Q: The target is a phosphotransferase system EIIB component type 2/3 domain-containing protein from the Terrabacteria group: MAGKMKHILLSCGSGIVTSTIARKKVEALLDEHGYKGQYEITQVPLASAPEKSRNYDFIVATSIAPTELHCPYVNGVPYLMGRGTEATDQQILKLMEE

The starting design is an 84-residue minibinder: SIVRASFDQAKNMMDGILDSVKEAGDSKETLRKMDEAYKKYLSFKKKAENGELSSRETVRRFQMIIDEYLMIAVRALLELENNQ

Predicted complex (target, then binder):
């Protein structure tokens, strides 16, 4: 299972600012752990997430989990709050290794 | 049901956001705004429980309310961190 490119959805309920904050935190985490160049992040409106999730490895969203997702959900709210991020970090790193 | 799971998830998320704001040394104005947004959640929850909304509309409205709630918290925390 070596060297796979991971395709990550990133979504917030509204505001591009919250998506950008969350994206930067995920990128920093992944780059710091040696995954630079091994992922692509696609930002989408939350309403588009169910359909798009069919083609993605997991989603990080800063809202409740959309119904009918076809990939794992990660709650990204801690990244916006700047607090309690350790569990979220571990969840994402585990999904990168799957 | 999907609607019930969404209510539970929304409440858990809002509780965690509120706790973080309180830990950060919240303002009374921030807490008041968050309480008003929480009241919107309760109003929509009642409509959904009365069968007034489809499951999709219920989730969409809760996502809007959670986004409002979160933005109040994020703005307040960013303002505290802007401290020189």
């Amino acid at each position: 299972m070596a060297g796979k490119m991971k395709h990550i959805l990133l979504s917030c309920g509204s505001g591009i600012v919250t998506s950008t904050i969350a994206r930067k935190k995920v990128e920093a985490l992944l780059d710091e752990h040696g995954y630079k160049g091994q992922y692509e992040i696609t930002q989408v409106p939350l309403a588009s997430a169910p359909e798009k999730s069919r083609n993605y490895d997991f989603i990080v969203a800063t809202s409740i989990a959309p119904t009918e997702l076809h990939c794992p959900y990660v709650n990204g709210v801690p990244y916006l709050m700047g607090r309690g991020t350790e569990a979220t970090d571990q969840q994402i790193l585990k999904l990168m290794e799957e | 049901s999907i609607v019930r799971a969404s209510f539970d998830q929304a409440k858990n998320m809002m509780d965690g956001i509120l706790d973080s704001v309180k830990e950060a040394g919240d303002s009374k104005e921030t807490l008041r705004k968050m309480d008003e947004a929480y009241k919107k959640y309760l109003s929509f929850k009642k409509k959904a429980e009365n069968g007034e909304l489809s499951s999709r509309e219920t989730v969409r409205r809760f996502q809007m309310i959670i986004d409002e709630y979160l933005m109040i918290a994020v703005r307040a925390l960013l303002e505290l961190e802007n401290n020189q």

Where do they meet?

A: Binder helices 1 and 3 cover a largely hydrophobic target surface, running from loop residue Ile64 to helical Val77, Leu80 and Met81. Binder Gln9 and Asp67 add hydrogen bonds to target loops. All structures and binding changes here are computed from modelled interfaces, not measured. Each mutant is built on and compared with the reference, the best design so far.

Q: What do D67I and L77V do in helix 3?

A: They are predicted to diminish binding greatly. Binder Asp67 lies against target Gly13 and hydrogen-bonds to Ser14, while binder Leu77 touches target Met81. Isoleucine cannot make that bond and valine has less reach, but the mutant has no reliable pose, so the cause is uncertain.

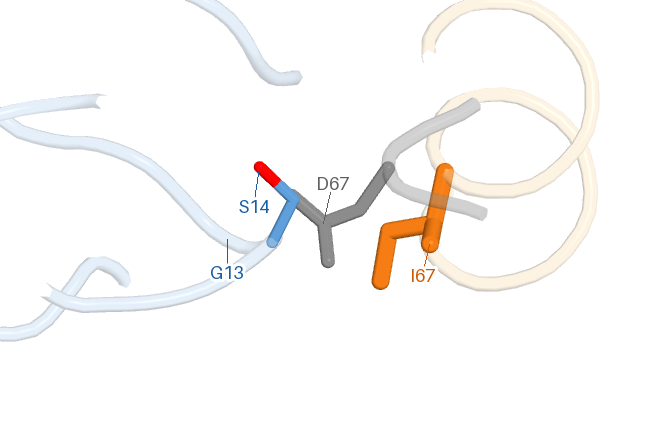
D67I beside target Gly13 and Ser14, with the old side chain gray, the new one orange and target residues blue. Throughout, dashed lines are the polar contacts of just the one model drawn; the text goes by what most predictions agree on, which may be fewer bonds.

Q: And M13I with I17D, in helix 1?

A: This mutant is far inferior by the score. Binder Met13 and Ile17 together cover target Ser63, Ile64, Val77 and Met81. A charge in that greasy patch is plausibly costly, though the mutant cannot be placed confidently and either mutation could be responsible.

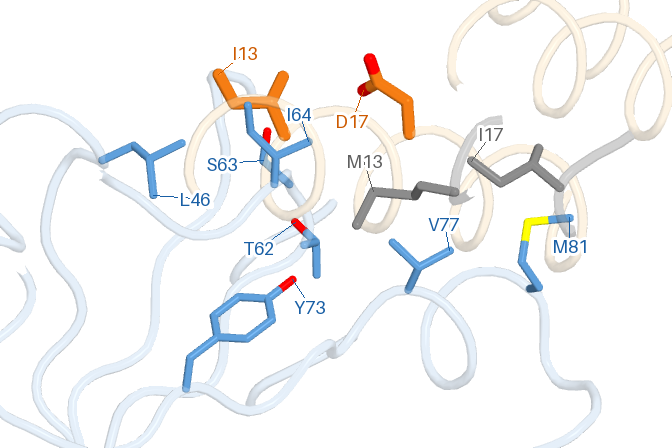
M13I and I17D laid onto the reference pose, near target Ile64, Val77 and Met81.

Q: What about S6K?

A: Predicted binding is about the same. In helix 1, Ser6 only grazes target Ile64, whereas lysine hydrogen-bonds to the Ala65 backbone. Losses elsewhere may cancel this: binder Gln63 leaves target Ile64, and binder Asp67 loses its bond to target Ser14.

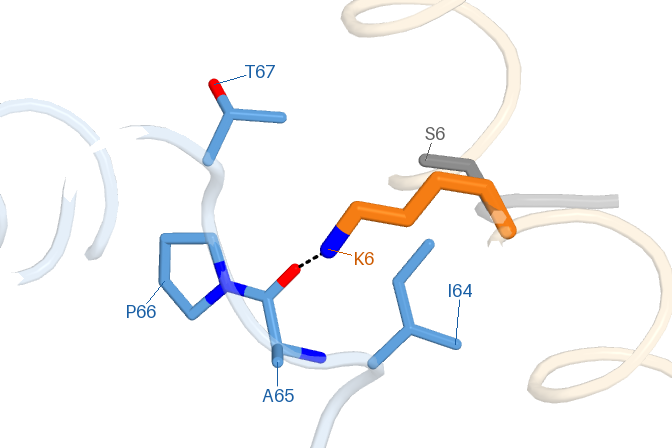
S6K with target Ile64, Ala65, Pro66 and Thr67.

Q: How do A10R and Q63M fare?

A: They are expected to hurt badly. Binder Ala10 brushes target Ile64 from helix 1, and binder Gln63 meets target Leu46 and Ile64 from helix 3. Arginine may crowd that space, but no dependable pose is available to show it.

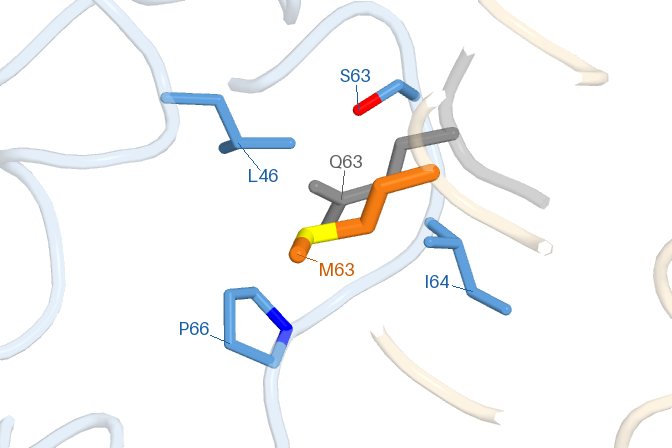
Q63M with target Leu46, Ser63, Ile64 and Pro66.

Q: And I17V with L70F?

A: The pair is predicted to diminish binding sharply. Binder Ile17 rests on target Val77 and Met81, and binder Leu70 on target Val77 and Leu80. The new contacts are uncertain, but both replacements are hydrophobic, which suggests that size and shape matter too.

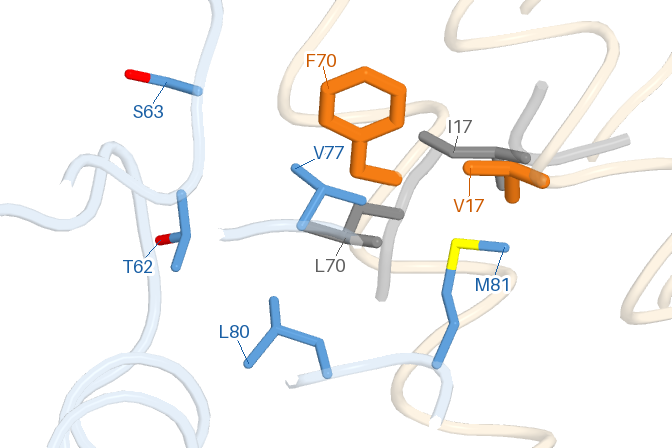
I17V and L70F near target Val77, Leu80 and Met81.

Q: What does D67E do?

A: It leaves the score essentially level. Glutamate gives up aspartate's contact with target Gly13 but still touches Ser14 and hydrogen-bonds to its backbone. This loop apparently accepts either acid.

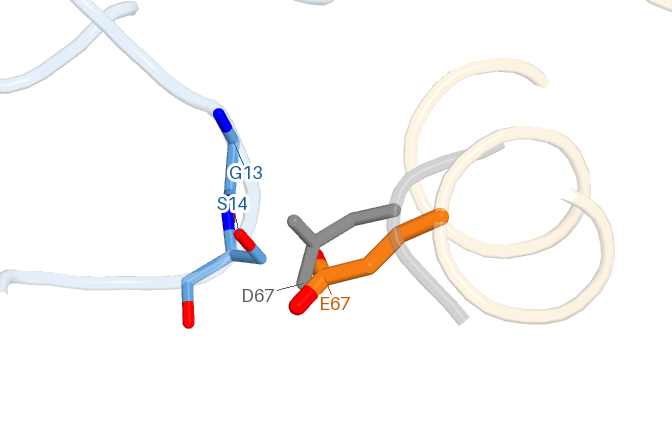
D67E beside target Gly13 and Ser14.

Q: What about G16F, in helix 1?

A: It is predicted to boost binding greatly, and this mutant becomes the reference. Glycine makes no consistent contact, while phenylalanine lies against target Val77, Pro78, Met81 and Arg83, probably burying nonpolar surface that was left open. Binder Ser20 also gains contact with target Met81 and a hydrogen bond to Arg83, and binder Gln9 bonds to target Tyr73. Some packing on target Ala65 and Thr18 is lost.

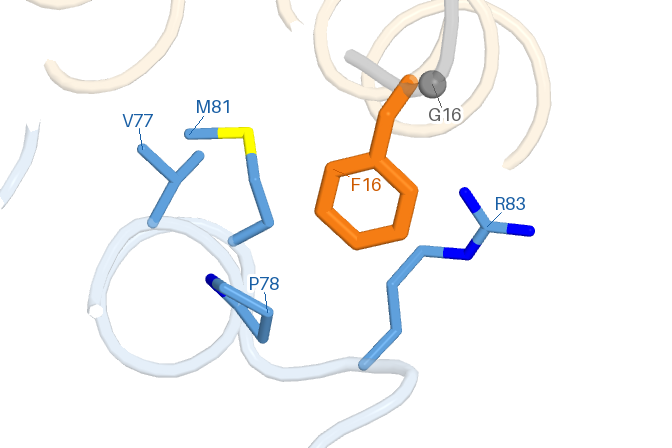
G16F with target Val77, Pro78, Met81 and Arg83.

Q: And A10V?

A: No real change is expected. Valine sits against target Ile64, which alanine hardly reaches, but binder Val59 loses its contact with that residue, so this may be an even trade.

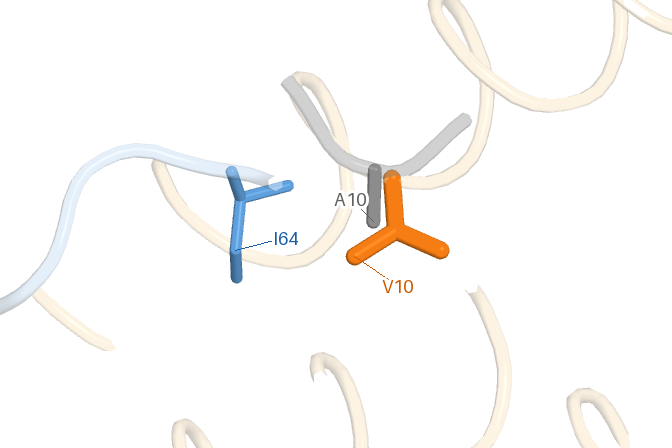
A10V beside target Ile64.

Q: How about I17W with I66Y?

A: By the score, this mutant is far inferior. Binder Ile17 fits against target Val77 and Met81, and Ile66, in binder helix 3, touches target Ser63. The two large rings may overfill the interface, but without a trustworthy pose neither can be singled out.

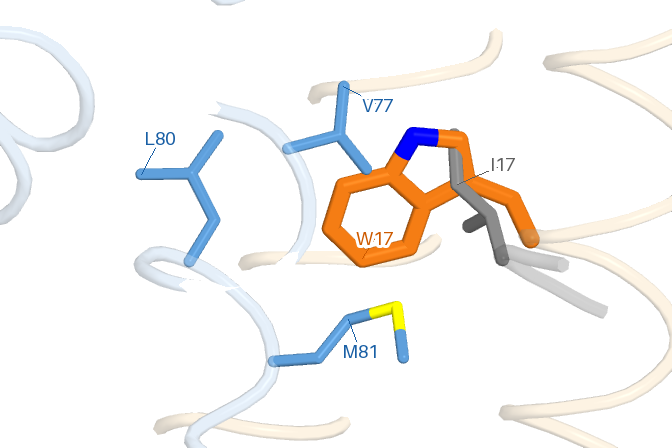
I17W near target Val77, Leu80 and Met81.

Q: What does F16Y do?

A: It is expected to hurt. Tyrosine keeps target Val77, Pro78 and Met81 but exchanges packing on Arg83 for a hydrogen bond to its backbone, and binder Val59 leaves target Ile64. The bond may not repay the lost packing and the cost of stripping water from the hydroxyl.

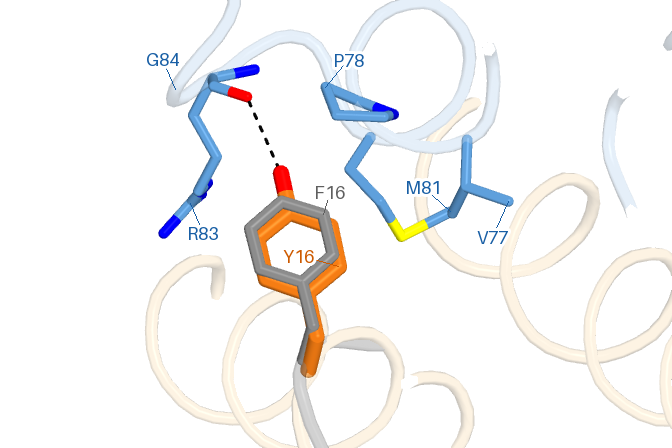
F16Y with target Val77, Pro78, Met81 and Arg83.

Q: And Q9S with D67E?

A: Together they are predicted to diminish binding. Serine still touches target Ile64 but lacks glutamine's hydrogen bonds to Tyr73 and the Ala65 backbone. Glutamate keeps the bonds to target Ser14, while helix 3 packing shifts elsewhere. Since D67E alone is neutral on the starting design, the shorter side chain at binder position 9 is the likelier cause.

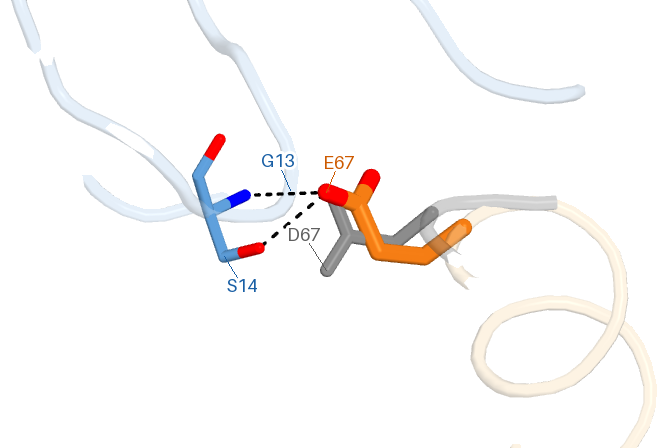
D67E in the double mutant, beside target Gly13 and Ser14.

Q: What about F62L and I66F, in helix 3?

A: This mutant is superior by the score and becomes the reference. Binder Leu62 keeps phenylalanine's contact with target Ile64. Binder Phe66 spans target Ser63, Ile64 and Val77, where isoleucine meets only Ser63. Among other gains and losses, binder Gln63 adds a hydrogen bond to the target Ile64 backbone. The ring's broader coverage may explain the result, but the credit belongs to the pair.

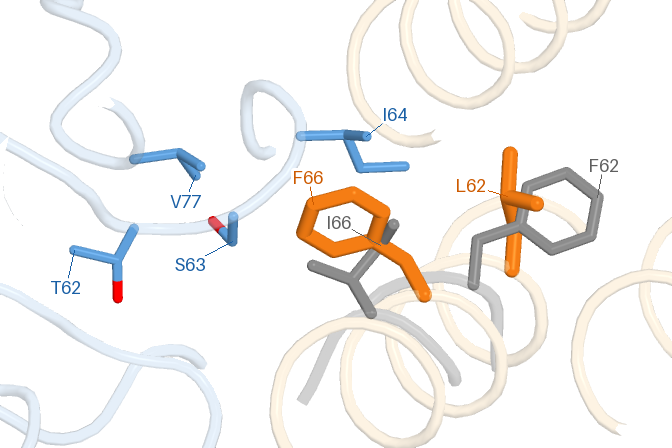
F62L and I66F with target Thr62, Ser63, Ile64 and Val77.

Q: How do Q63M and F66W fare?

A: They are expected to hurt. Methionine keeps target Leu46 and Ile64 and adds Pro66, but loses glutamine's bond to the Ile64 backbone. Tryptophan adds target Thr62 to phenylalanine's contacts. The lost bond or the extra bulk could be responsible.

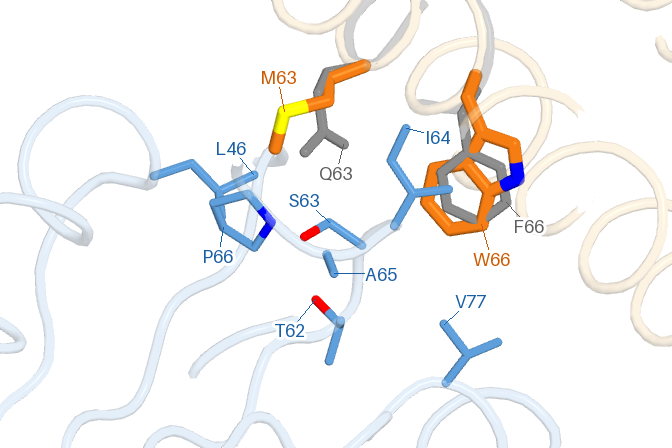
Q63M and F66W near target Leu46, Thr62, Ile64, Pro66 and Val77.

Q: And E23D with V59I?

A: The score hardly moves. Glu23, in binder helix 1, forms a salt bridge with target Arg83, which the shorter aspartate scarcely reaches, and binder Ser20 loses its bond to that arginine. In helix 3, isoleucine touches target Thr67 as valine does. These polar links to Arg83 seem dispensable.

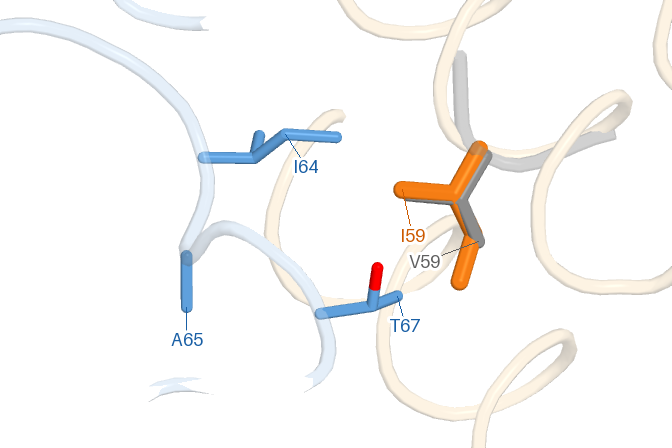
V59I with target Ile64, Ala65 and Thr67.

Q: What about E23D with R61Q?

A: Predicted binding is roughly unchanged. The salt bridge to target Arg83 goes again, and neither arginine nor glutamine at position 61 of binder helix 3 keeps any target contact. Competition from water may make that bridge worth little.

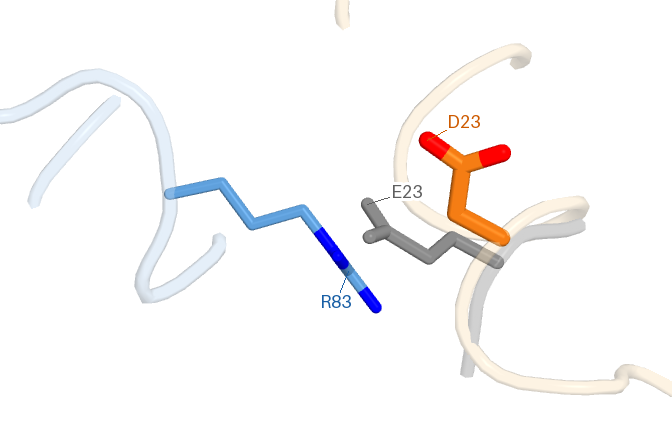
E23D beside target Arg83.

Q: What does F66P do?

A: It is predicted to diminish binding. The ring's contacts with target Ser63, Ile64 and Val77 shrink to a glancing touch on Ile64, and packing gained elsewhere apparently cannot compensate. Proline may also strain helix 3.

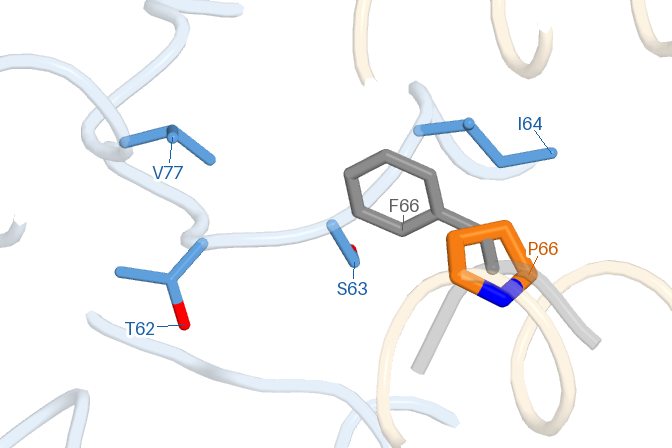
F66P with target Thr62, Ser63, Ile64 and Val77.

Q: And V59I alone?

A: It is about level with the reference by the score. Either side chain rests on target Thr67, and binder Met13 regains target Ser63 with no evident benefit.

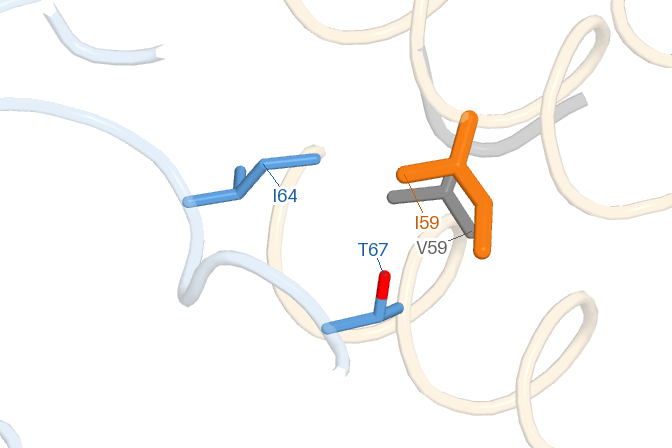
V59I beside target Ile64 and Thr67.

Q: How about F66W alone?

A: It is inferior by the score. Tryptophan retains target Ser63, Ile64 and Val77 and adds Thr62, so the contacts do not explain the drop. Its larger ring may fit less comfortably, which could also account for its result with Q63M.

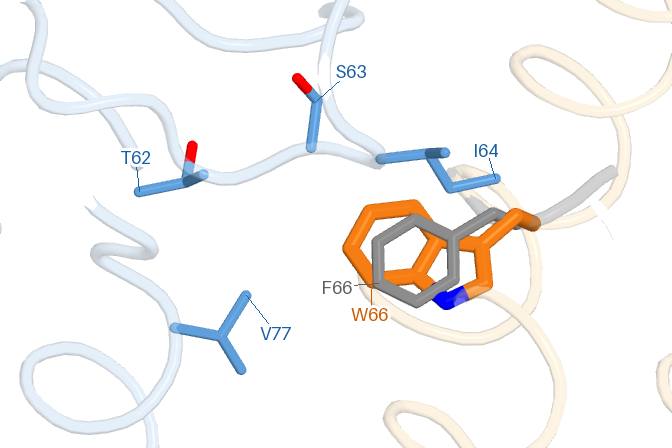
F66W with target Thr62, Ser63, Ile64 and Val77.

Q: Which design comes out best overall?

A: The one carrying G16F, F62L and I66F is far superior to the start by the score, and its interface is confidently predicted.

Its sequence is: SIVRASFDQAKNMMDFILDSVKEAGDSKETLRKMDEAYKKYLSFKKKAENGELSSRETVRRLQMIFDEYLMIAVRALLELENNQ

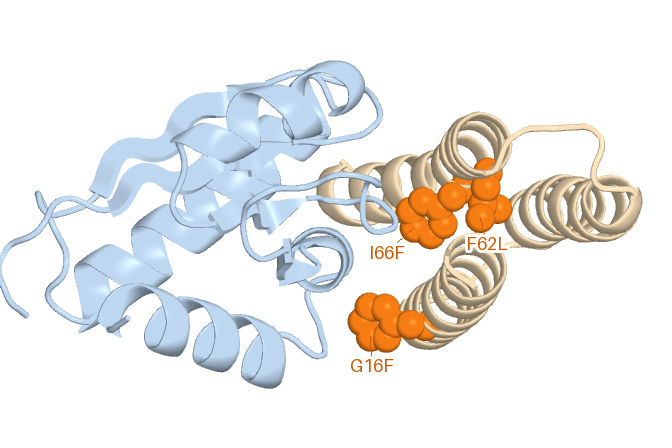
The final complex, with the target pale blue, the binder pale orange and the side chains from G16F, F62L and I66F as orange spheres.

Q: What does this target want from a binder?

A: The predictions favor well-fitted hydrophobic cover from target Ile64 to Val77, Pro78 and Met81. On the binder, that means phenylalanine at 16, the clearest single gain, and Phe66 paired with Leu62, supported by Met13, Ile17 and Leu70. They also favor polar binder residues that reach the target's loops: Gln9 for the Ala65 backbone, Gln63 for the Ile64 backbone and an acid at 67 for Ser14. The case for the supporting residues and for keeping these bonds rests on contacts and paired mutations, so it is less certain.

Binder positions 6, 23, 59 and 61 tolerate the replacements tried. The predictions disfavor tyrosine at 16, tryptophan or proline at 66, and every pair that alters Ile17. Here, an extra contact or hydrogen bond does not by itself mean that a mutation is expected to help.